Designing a minibinder against a tail assembly chaperone

The target is a tail assembly chaperone, or possibly one domain of it, and the binder is a miniprotein of 64 residues with three helices.

Target sequence: MIKEKNFEAFGVKYRTKQFAAARGLELLSDEDVYPTDFLEKTEVLFEGAWLSLKDEENIDRAIRDEAKILAPRVVLDGILFVVHDFNFGFLKNWKGVKVPRKFLSEAKSVATDYADPIIAQLIQDDMASLKELEEYYSLEDAFKLFDILTAKGVNIAYQHEQAERESKANRR

Starting binder: MKKVDKKKFKEQFKFFEDNKDETFEESIKEFIEYLEERLEDEDTEEIDKKSIKILLEVLKEIFE

Structure prediction before any mutation:
């Protein structure tokens, strides 16, 4: 589920929403992403109104240190850090389920050009709908769902391997 | 150079303290390294360098 966070930095109030899983993956993978694109779900309170930081004019106007100690560019670096960590910090220590090499497929597969493999796999295995991945689940949720799916696959593979060994042993 | 009231300035960094967990501390180390690289960059404006020095002092005091 997409989380929301209010925070105050340098005397100024902000509120931010996590990116949905699909948008989060785009932001991590696309070569044409600018640092300020990470602020498209972030708003700043300025003169009694919440202004979207998707609009660079609002960045120029409203990001500042109220105490006037820090230069605006350095304040922006700090805000970008907070928002980036809120969305992507979970990745730094992420330890996914390891798939034993003997269970890895070498068969050719077909994939779409427009969908991230994680998104496509979650949809194919009925773990999430496209709408949920675009509007409801965070990137962290998608990673959790994918990890659960991976664990299921490995467990099934072990179960099949054990049943096959028992069947062969009983024939002897 | 004006003396900065460190107590009031640290209160403005409360969002860093409120987000202390294992992954956040690793992110802070990377941010500190980024700021240190900006200090060594000859193209960084002097006003930004002054701000970066102040910010680094506070971050290191909180997280070290």
């Amino acid at each position: 589920m997409i989380k929301e966070k209010n925070f105050e930095a340098f005397g100024v109030k902000y509120r931010t929403k996590q990116f949905a899983a699909a948008r989060g993956l785009e932001l991590l993978s696309d070569e044409d992403v600018y640092p300020t694109d990470f602020l498209e779900k972030t708003e700043v309170l300025f003169e009694g109104a919440w202004l979207s930081l998707k609009d660079e004019e609002n960045i120029d106007r409203a990001i500042r240190d109220e105490a006037k100690i820090l230069a605006p560019r350095v304040v922006l670096d700090g805000i970008l850090f907070v928002v980036h960590d809120f969305n992507f910090g979970f990745l730094k220590n992420w330890k996914g389920v390891k798939v034993p090499r003997k269970f890895l497929s070498e068969a050719k597969s077909v994939a779409t050009d427009y969908a991230d493999p994680i998104i496509a796999q979650l949809i194919q295995d009925d773990m999430a709908s496209l709408k949920e991945l675009e509007e409801y689940y965070s990137l962290e949720d998608a990673f959790k769902l994918f990890d659960i799916l991976t664990a299921k696959g490995v467990n099934i593979a072990y179960q099949h391997e054990q049943a096959e060994r028992e069947s062969k042993a009983n024939r002897r | 150079m004006k003396k900065v009231d460190k107590k009031k300035f640290k209160e403005q960094f409360k969002f860093f303290e409120d987000n202390k967990d294992e992954t956040f501390e690793e992110s802070i180390k990377e941010f500190i390294e980024y700021l240190e690289e900006r200090l060594e960059d000859e193209d960084t404006e002097e006003i930004d360098k002054k701000s970066i020095k102040i910010l680094l002092e506070v971050l290191k005091e909180i997280f070290e």

The site combines a helical surface of the target, from P72 to N93, with the neighboring loop residues I69, L70 and A71 and a strand and loop around A9 and F10. It presents both hydrophobic and charged side chains.

All structures and changes in binding described here are computed, and none is measured in the laboratory. Each step makes one or more replacements in the incumbent, the best binder so far, and compares the variant with it.

Step 1. The I52Q variant is predicted to bind less tightly than the incumbent. Binder I52, in helix 3, packs against target V74, and with glutamine there the model cannot place the binder reliably. A polar amide is probably a poor partner for the hydrocarbon side chain of valine. Isoleucine stays.

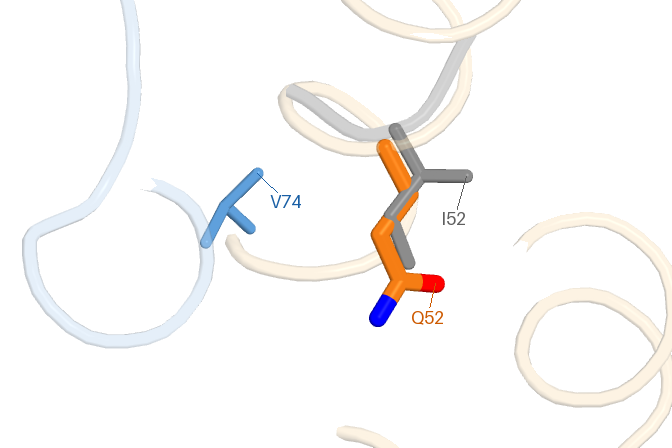
I52Q beside target V74, with the old side chain in gray, the new one in orange and target residues in blue. Each close-up shows one of several predicted models, with close polar atoms joined by dashes; a bond that most other predictions lack is treated as absent in the text.

Step 2. Benchmarked against the incumbent, E30N ranks far lower for predicted binding. Binder E30, in helix 2, forms a salt bridge with target K92, whereas the variant has no dependable bound structure. Asparagine is shorter and uncharged, so the loss of that ion pair is a likely cause. Glutamate is kept.

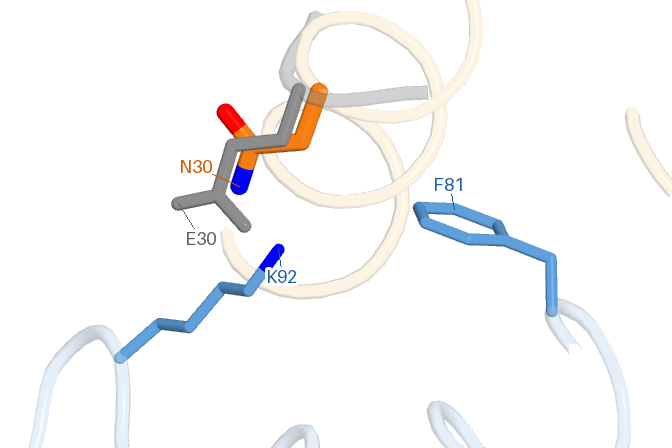
E30N with target F81 and K92.

Step 3. For E22Q, the predicted effect on binding is unfavorable. Binder E22, at the end of helix 1, only grazes target N93, yet the glutamine variant's position on the target is uncertain. So faint a contact does not explain the result, although the negative charge may matter. The incumbent stands.

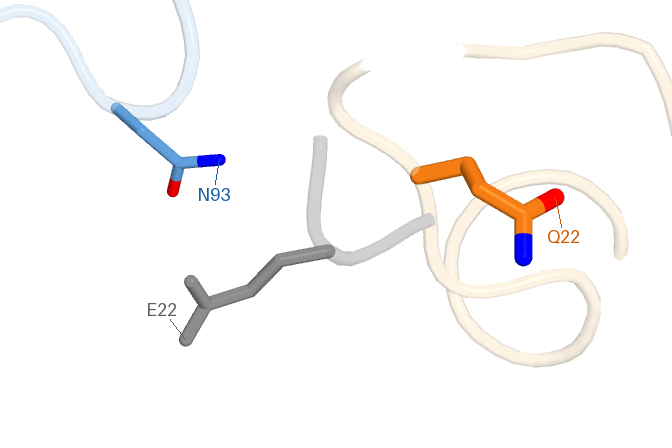
E22Q near target N93.

Step 4. The I47E variant is expected to bind more tightly than the incumbent. In helix 3, isoleucine scarcely reaches target A71, while glutamate packs against it. Binder E45 and D48 gain salt bridges with target R73, binder S27 gains packing on target D85, and binder V4 loses target I69. An acidic side chain plausibly suits this edge of the site, near the arginine, better than a little-used hydrophobic one. The variant becomes the incumbent.

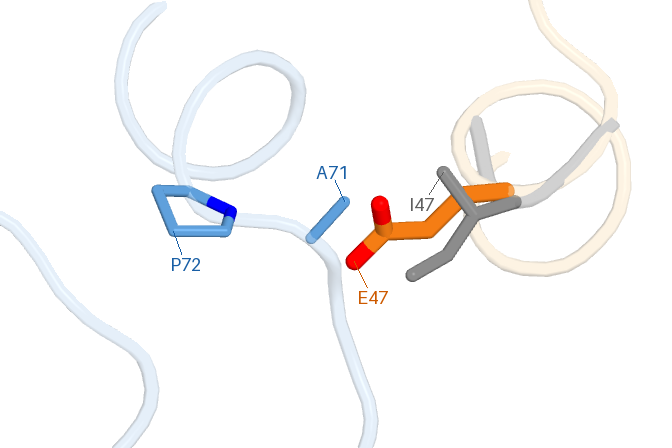
I47E with target A71 and P72.

Step 5. Set against the new incumbent, S27V ranks far lower for computed binding. Binder S27, in helix 2, lies against target F81, D85 and K92 and hydrogen bonds to D85. No trustworthy complex emerges with valine, which lacks the hydroxyl and may also be too bulky for the space. Serine remains.

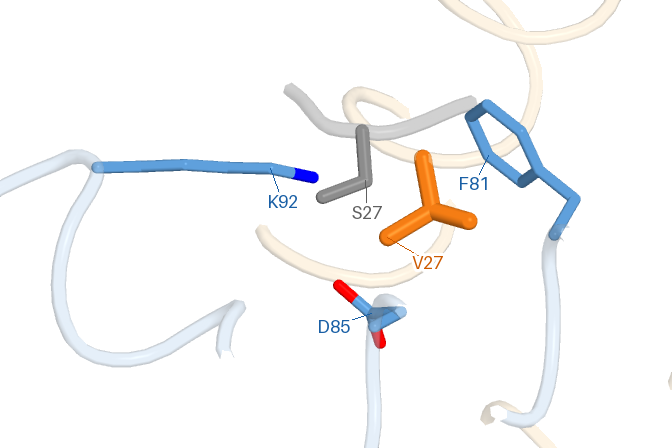
S27V among target F81, D85 and K92.

Step 6. The prediction for F31Q is strongly unfavorable. Binder F31, in helix 2, packs on target D77, G78 and F81, and the glutamine variant cannot be placed with confidence. Glycine has no side chain, so it leaves room on a helix for a broad ring to lie close. Glutamine probably cannot cover that surface as well, and the replacement is dropped.

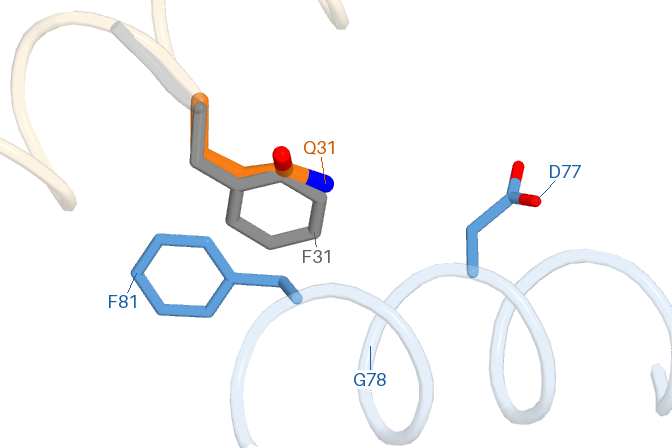
F31Q with target D77, G78 and F81.

Step 7. The E22D variant is predicted to bind about as tightly as the incumbent. Aspartate brushes target N93 just as glutamate does, and binder E30 loses its packing on target K92 at no evident cost. Taken with step 3, this suggests that charge matters more than length at position 22. The incumbent is unchanged.

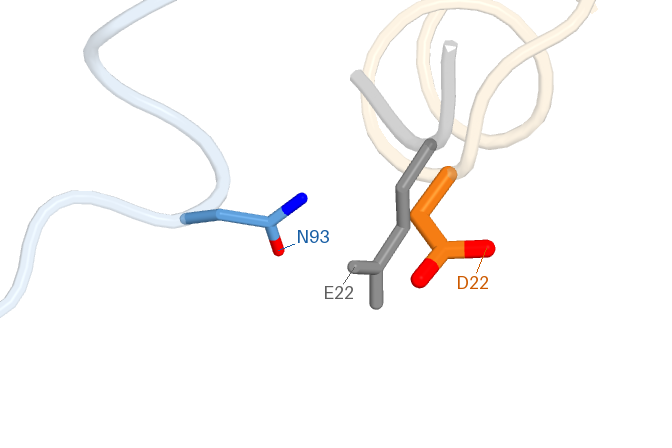
E22D near target N93.

Step 8. Compared with the incumbent, F31R ranks far lower for modelled binding. The ring's packing on target D77, G78 and F81 gives way to an unresolved binding mode. Arginine could in principle pair with D77, but a flexible, charged side chain seems no better a substitute for the ring than glutamine. Phenylalanine stays.

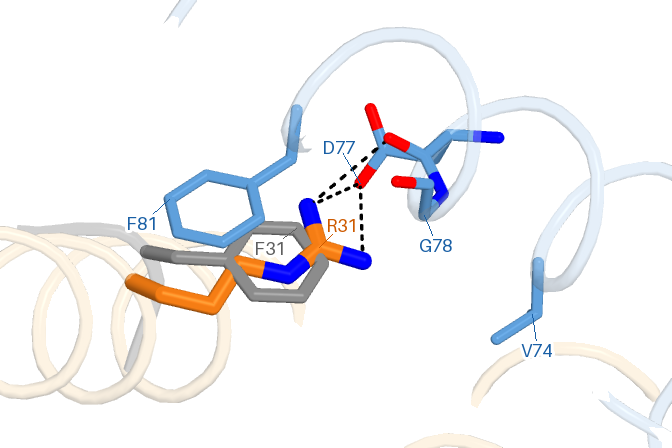
F31R with target V74, D77, G78 and F81.

Step 9. T23Y and F31K are evaluated together, and the computed verdict is strongly unfavorable. In the incumbent, binder T23 packs on target G89 from the loop after helix 1, and binder F31 covers target D77, G78 and F81. The variant yields no reliable complex. Lysine fits the pattern of polar replacements at position 31, but the two effects cannot be separated. Neither replacement is kept.

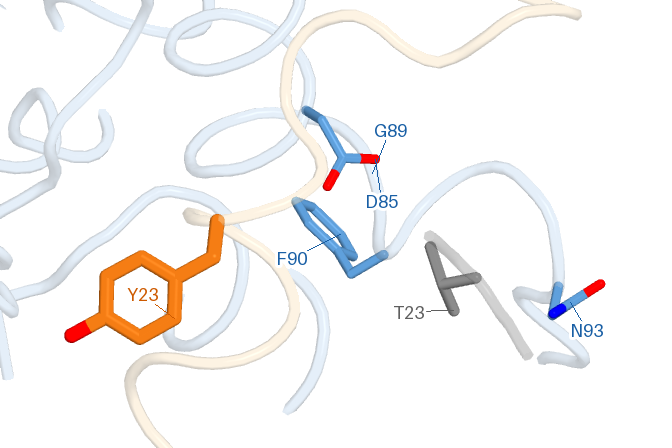
T23Y with target D85, G89, F90 and N93, the variant being laid onto the earlier design's pose.

Step 10. The F16Y variant is expected to bind about as tightly as the incumbent. Both rings pack on target F81 and V82 from helix 1, so the added hydroxyl appears to be tolerated. Binder E45 and D48 lose their salt bridges with target R73, and binder E30 its packing on target K92. The even result cautions against crediting those bridges alone for step 4. The incumbent keeps F16.

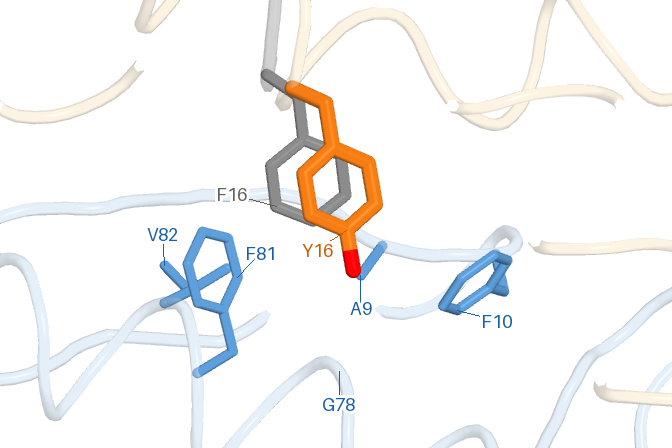
F16Y with target A9, F10, G78, F81 and V82.

Step 11. Benchmarked against the incumbent, F15I ranks about equally for predicted binding. Binder F15, in helix 1, packs at this stage on target K5 and F7. Isoleucine holds only F7, and binder S27 loses its packing on target D85. A smaller hydrophobic side chain seems sufficient here, but it brings no advantage and is not adopted.

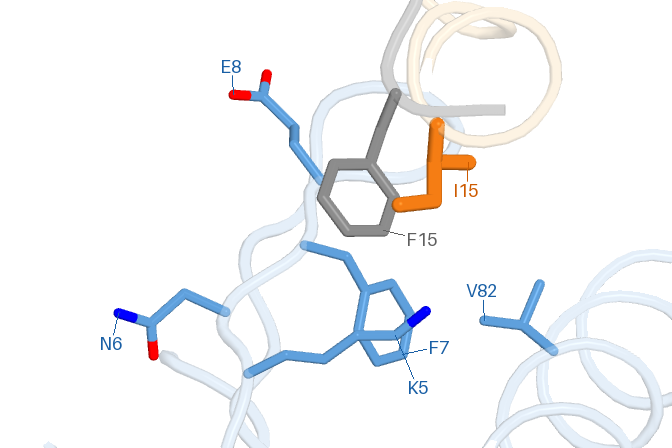
F15I with target K5, F7, E8 and V82.

Step 12. F9Y and T23I are evaluated together, and the predicted effect is strongly favorable. In helix 1, binder F9 packs on target I69 and L70, while tyrosine keeps only I69. In the loop, threonine's contact with target G89 gives way to isoleucine packing on F81 and D85. Binder F24 shifts its packing from target F81 and D85 to G89 and F90, and its backbone gains a hydrogen bond to D85. Binder S27 loses target F81. A better seated loop is a plausible explanation, but neither replacement is tested alone. Both enter the incumbent.

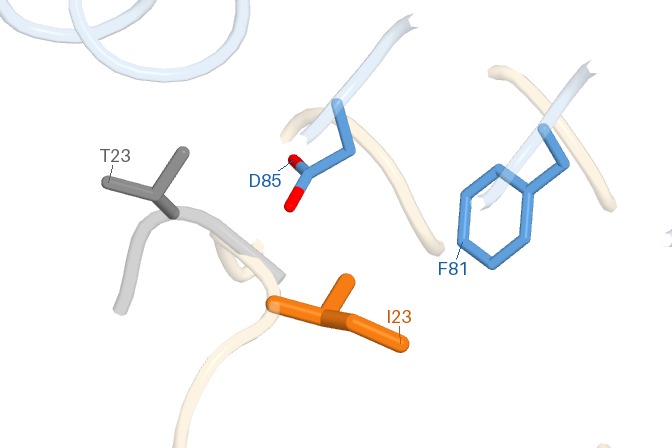
T23I with target F81 and D85, the old binder being laid onto the new pose.

Step 13. The K10R variant is predicted to bind less tightly than this incumbent. Neither side chain, in helix 1, makes a lasting contact with the target. Elsewhere, binder V4 regains target I69 and binder I23 loses target D85. The effect may be indirect, since the contacts give no clear reason for it. Lysine is retained.

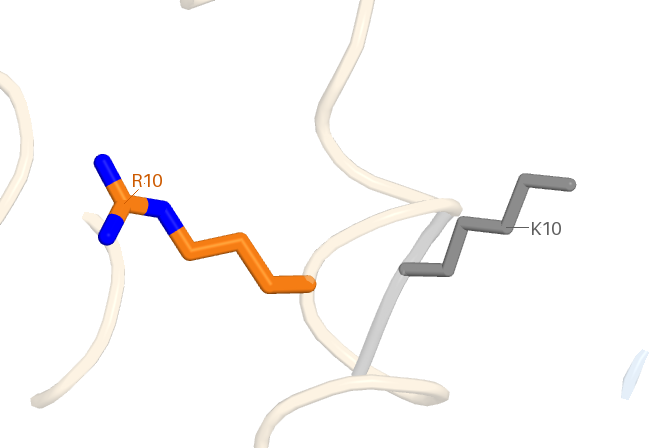
K10R, with no target residue close enough to be drawn.

Step 14. Set against the incumbent, Q12F ranks far lower for computed binding. Binder Q12, in helix 1, packs on target F10 and L70 and hydrogen bonds to target D65. Phenylalanine packs on all of these and on I69, but cannot make the hydrogen bond, and binder I23 again loses target D85. Leaving a carboxylate against a ring without its polar partner probably costs more than the extra packing repays. Glutamine stays.

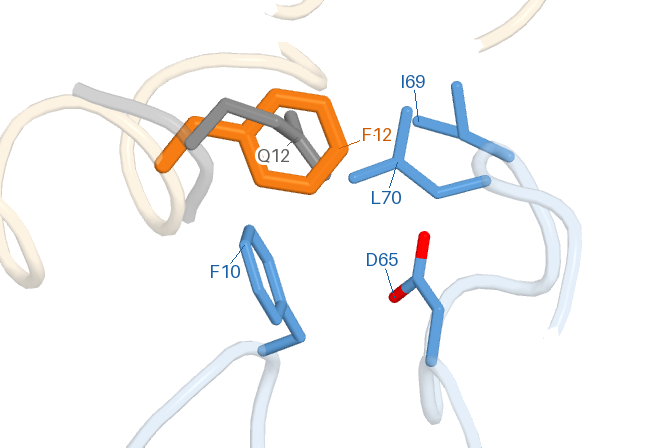
Q12F among target F10, D65, I69 and L70.

Step 15. For S27A, the modelled effect on binding is unfavorable. Serine packs on and hydrogen bonds to target D85, whereas alanine only skims target F81, D85 and K92. Binder I23 also loses its contact with D85. Since both alanine and the larger valine fall short, the hydroxyl is probably what this position needs. The incumbent keeps S27.

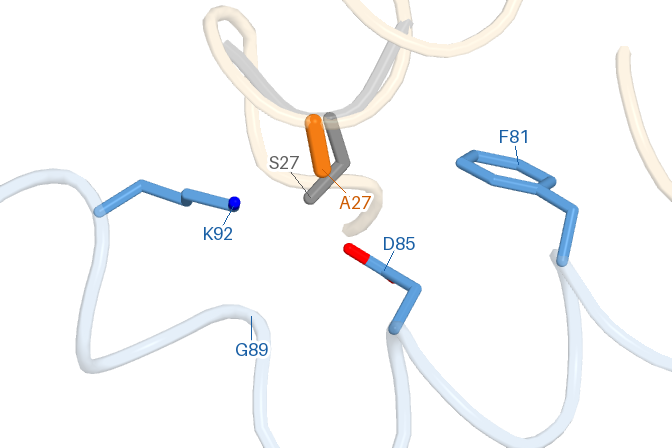
S27A with target F81, D85, G89 and K92.

Step 16. The E11N variant is expected to bind more tightly than the incumbent. Binder E11, in helix 1, sits close to the like charge of target E8, while the neutral asparagine packs on target F10. Binder L55 also gains contact with that ring, and binder F15 loses target F7. Relief of the repulsion plausibly lets the binder settle around the target's F10. The variant becomes the incumbent.

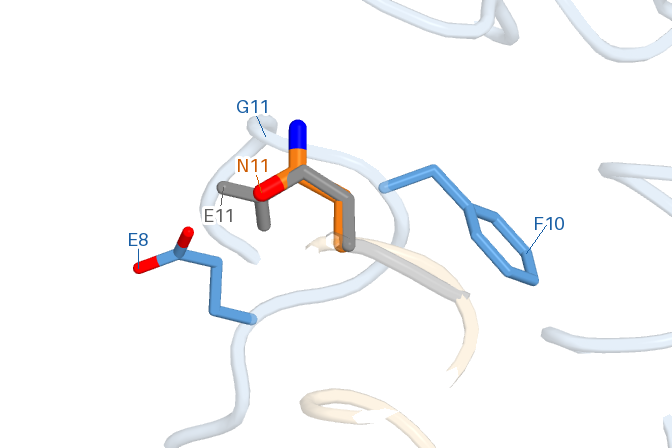
E11N with target E8, F10 and G11.

Step 17. Compared with the present incumbent, E22D ranks about equally for predicted binding. Binder E22 now forms a salt bridge with target K5, and the shorter aspartate makes only glancing contact with target K5 and D85. As in step 7, either acid seems to serve, so this particular bridge probably adds little. Glutamate remains.

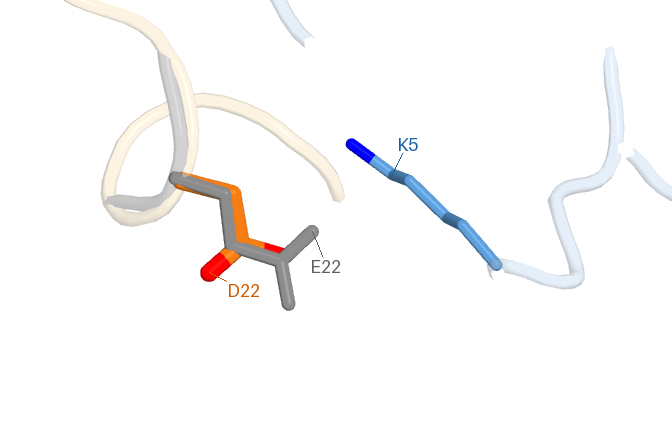
E22D near target K5.

Step 18. The computed effect of D5N on binding is neutral. Position 5 lies in the binder's opening loop, where neither residue holds a contact with the target, which probably explains the indifference. Binder F15 regains target F7 without evident benefit. The replacement is not carried forward.

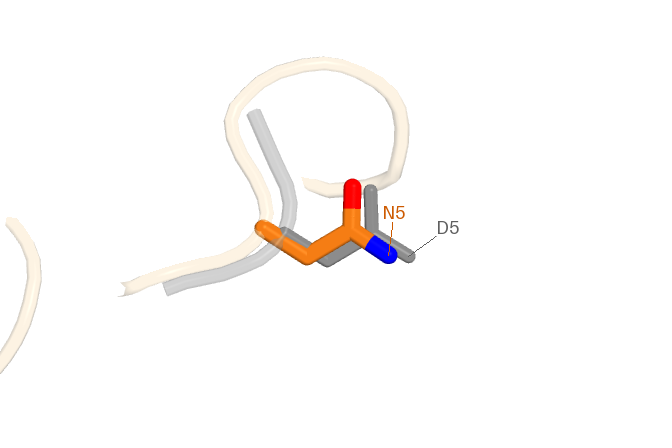
D5N, with no target residue near enough to be shown.

The best design overall is the incumbent from step 16, which carries F9Y, E11N, T23I and I47E. Its predicted binding ranks far above that of the starting design, and its interface is modelled with confidence.

Final binder: MKKVDKKKYKNQFKFFEDNKDEIFEESIKEFIEYLEERLEDEDTEEEDKKSIKILLEVLKEIFE

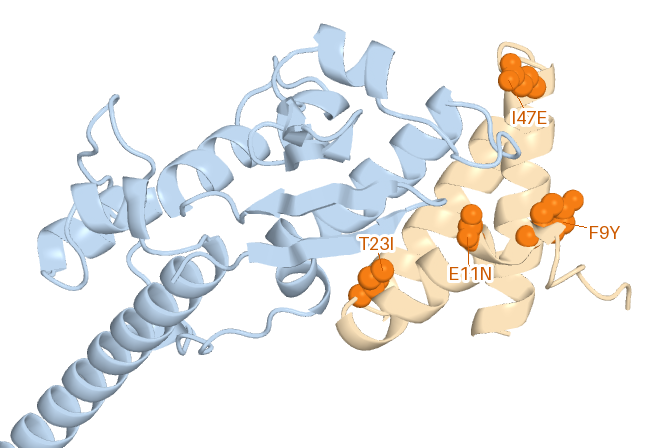
The whole final complex, with the target in pale blue, the binder in pale orange and the side chains that differ from the start as orange spheres.

For this target, the predictions favor hydrophobic packing along the helical surface. That means phenylalanine at binder position 31 against target D77 and F81, and a nonpolar side chain such as isoleucine at 52 against target V74. Positions 15 and 16 are more forgiving, accepting isoleucine and tyrosine respectively. Isoleucine at 23, against target F81 and D85, is favored together with tyrosine at 9, though their separate contributions are unknown.

Around this packing, the predictions favor matched polar partners: binder Q12 for target D65, binder S27 for target D85, and binder E30 for target K92. They also favor an acid at binder position 22, glutamate at 47 beside target A71, and neutral asparagine at 11 near target E8 and F10. They weigh against polar or charged replacements at 31, glutamine at 52, a negative charge facing target E8, and trading the hydrogen bonds at 12 and 27 for nonpolar contact.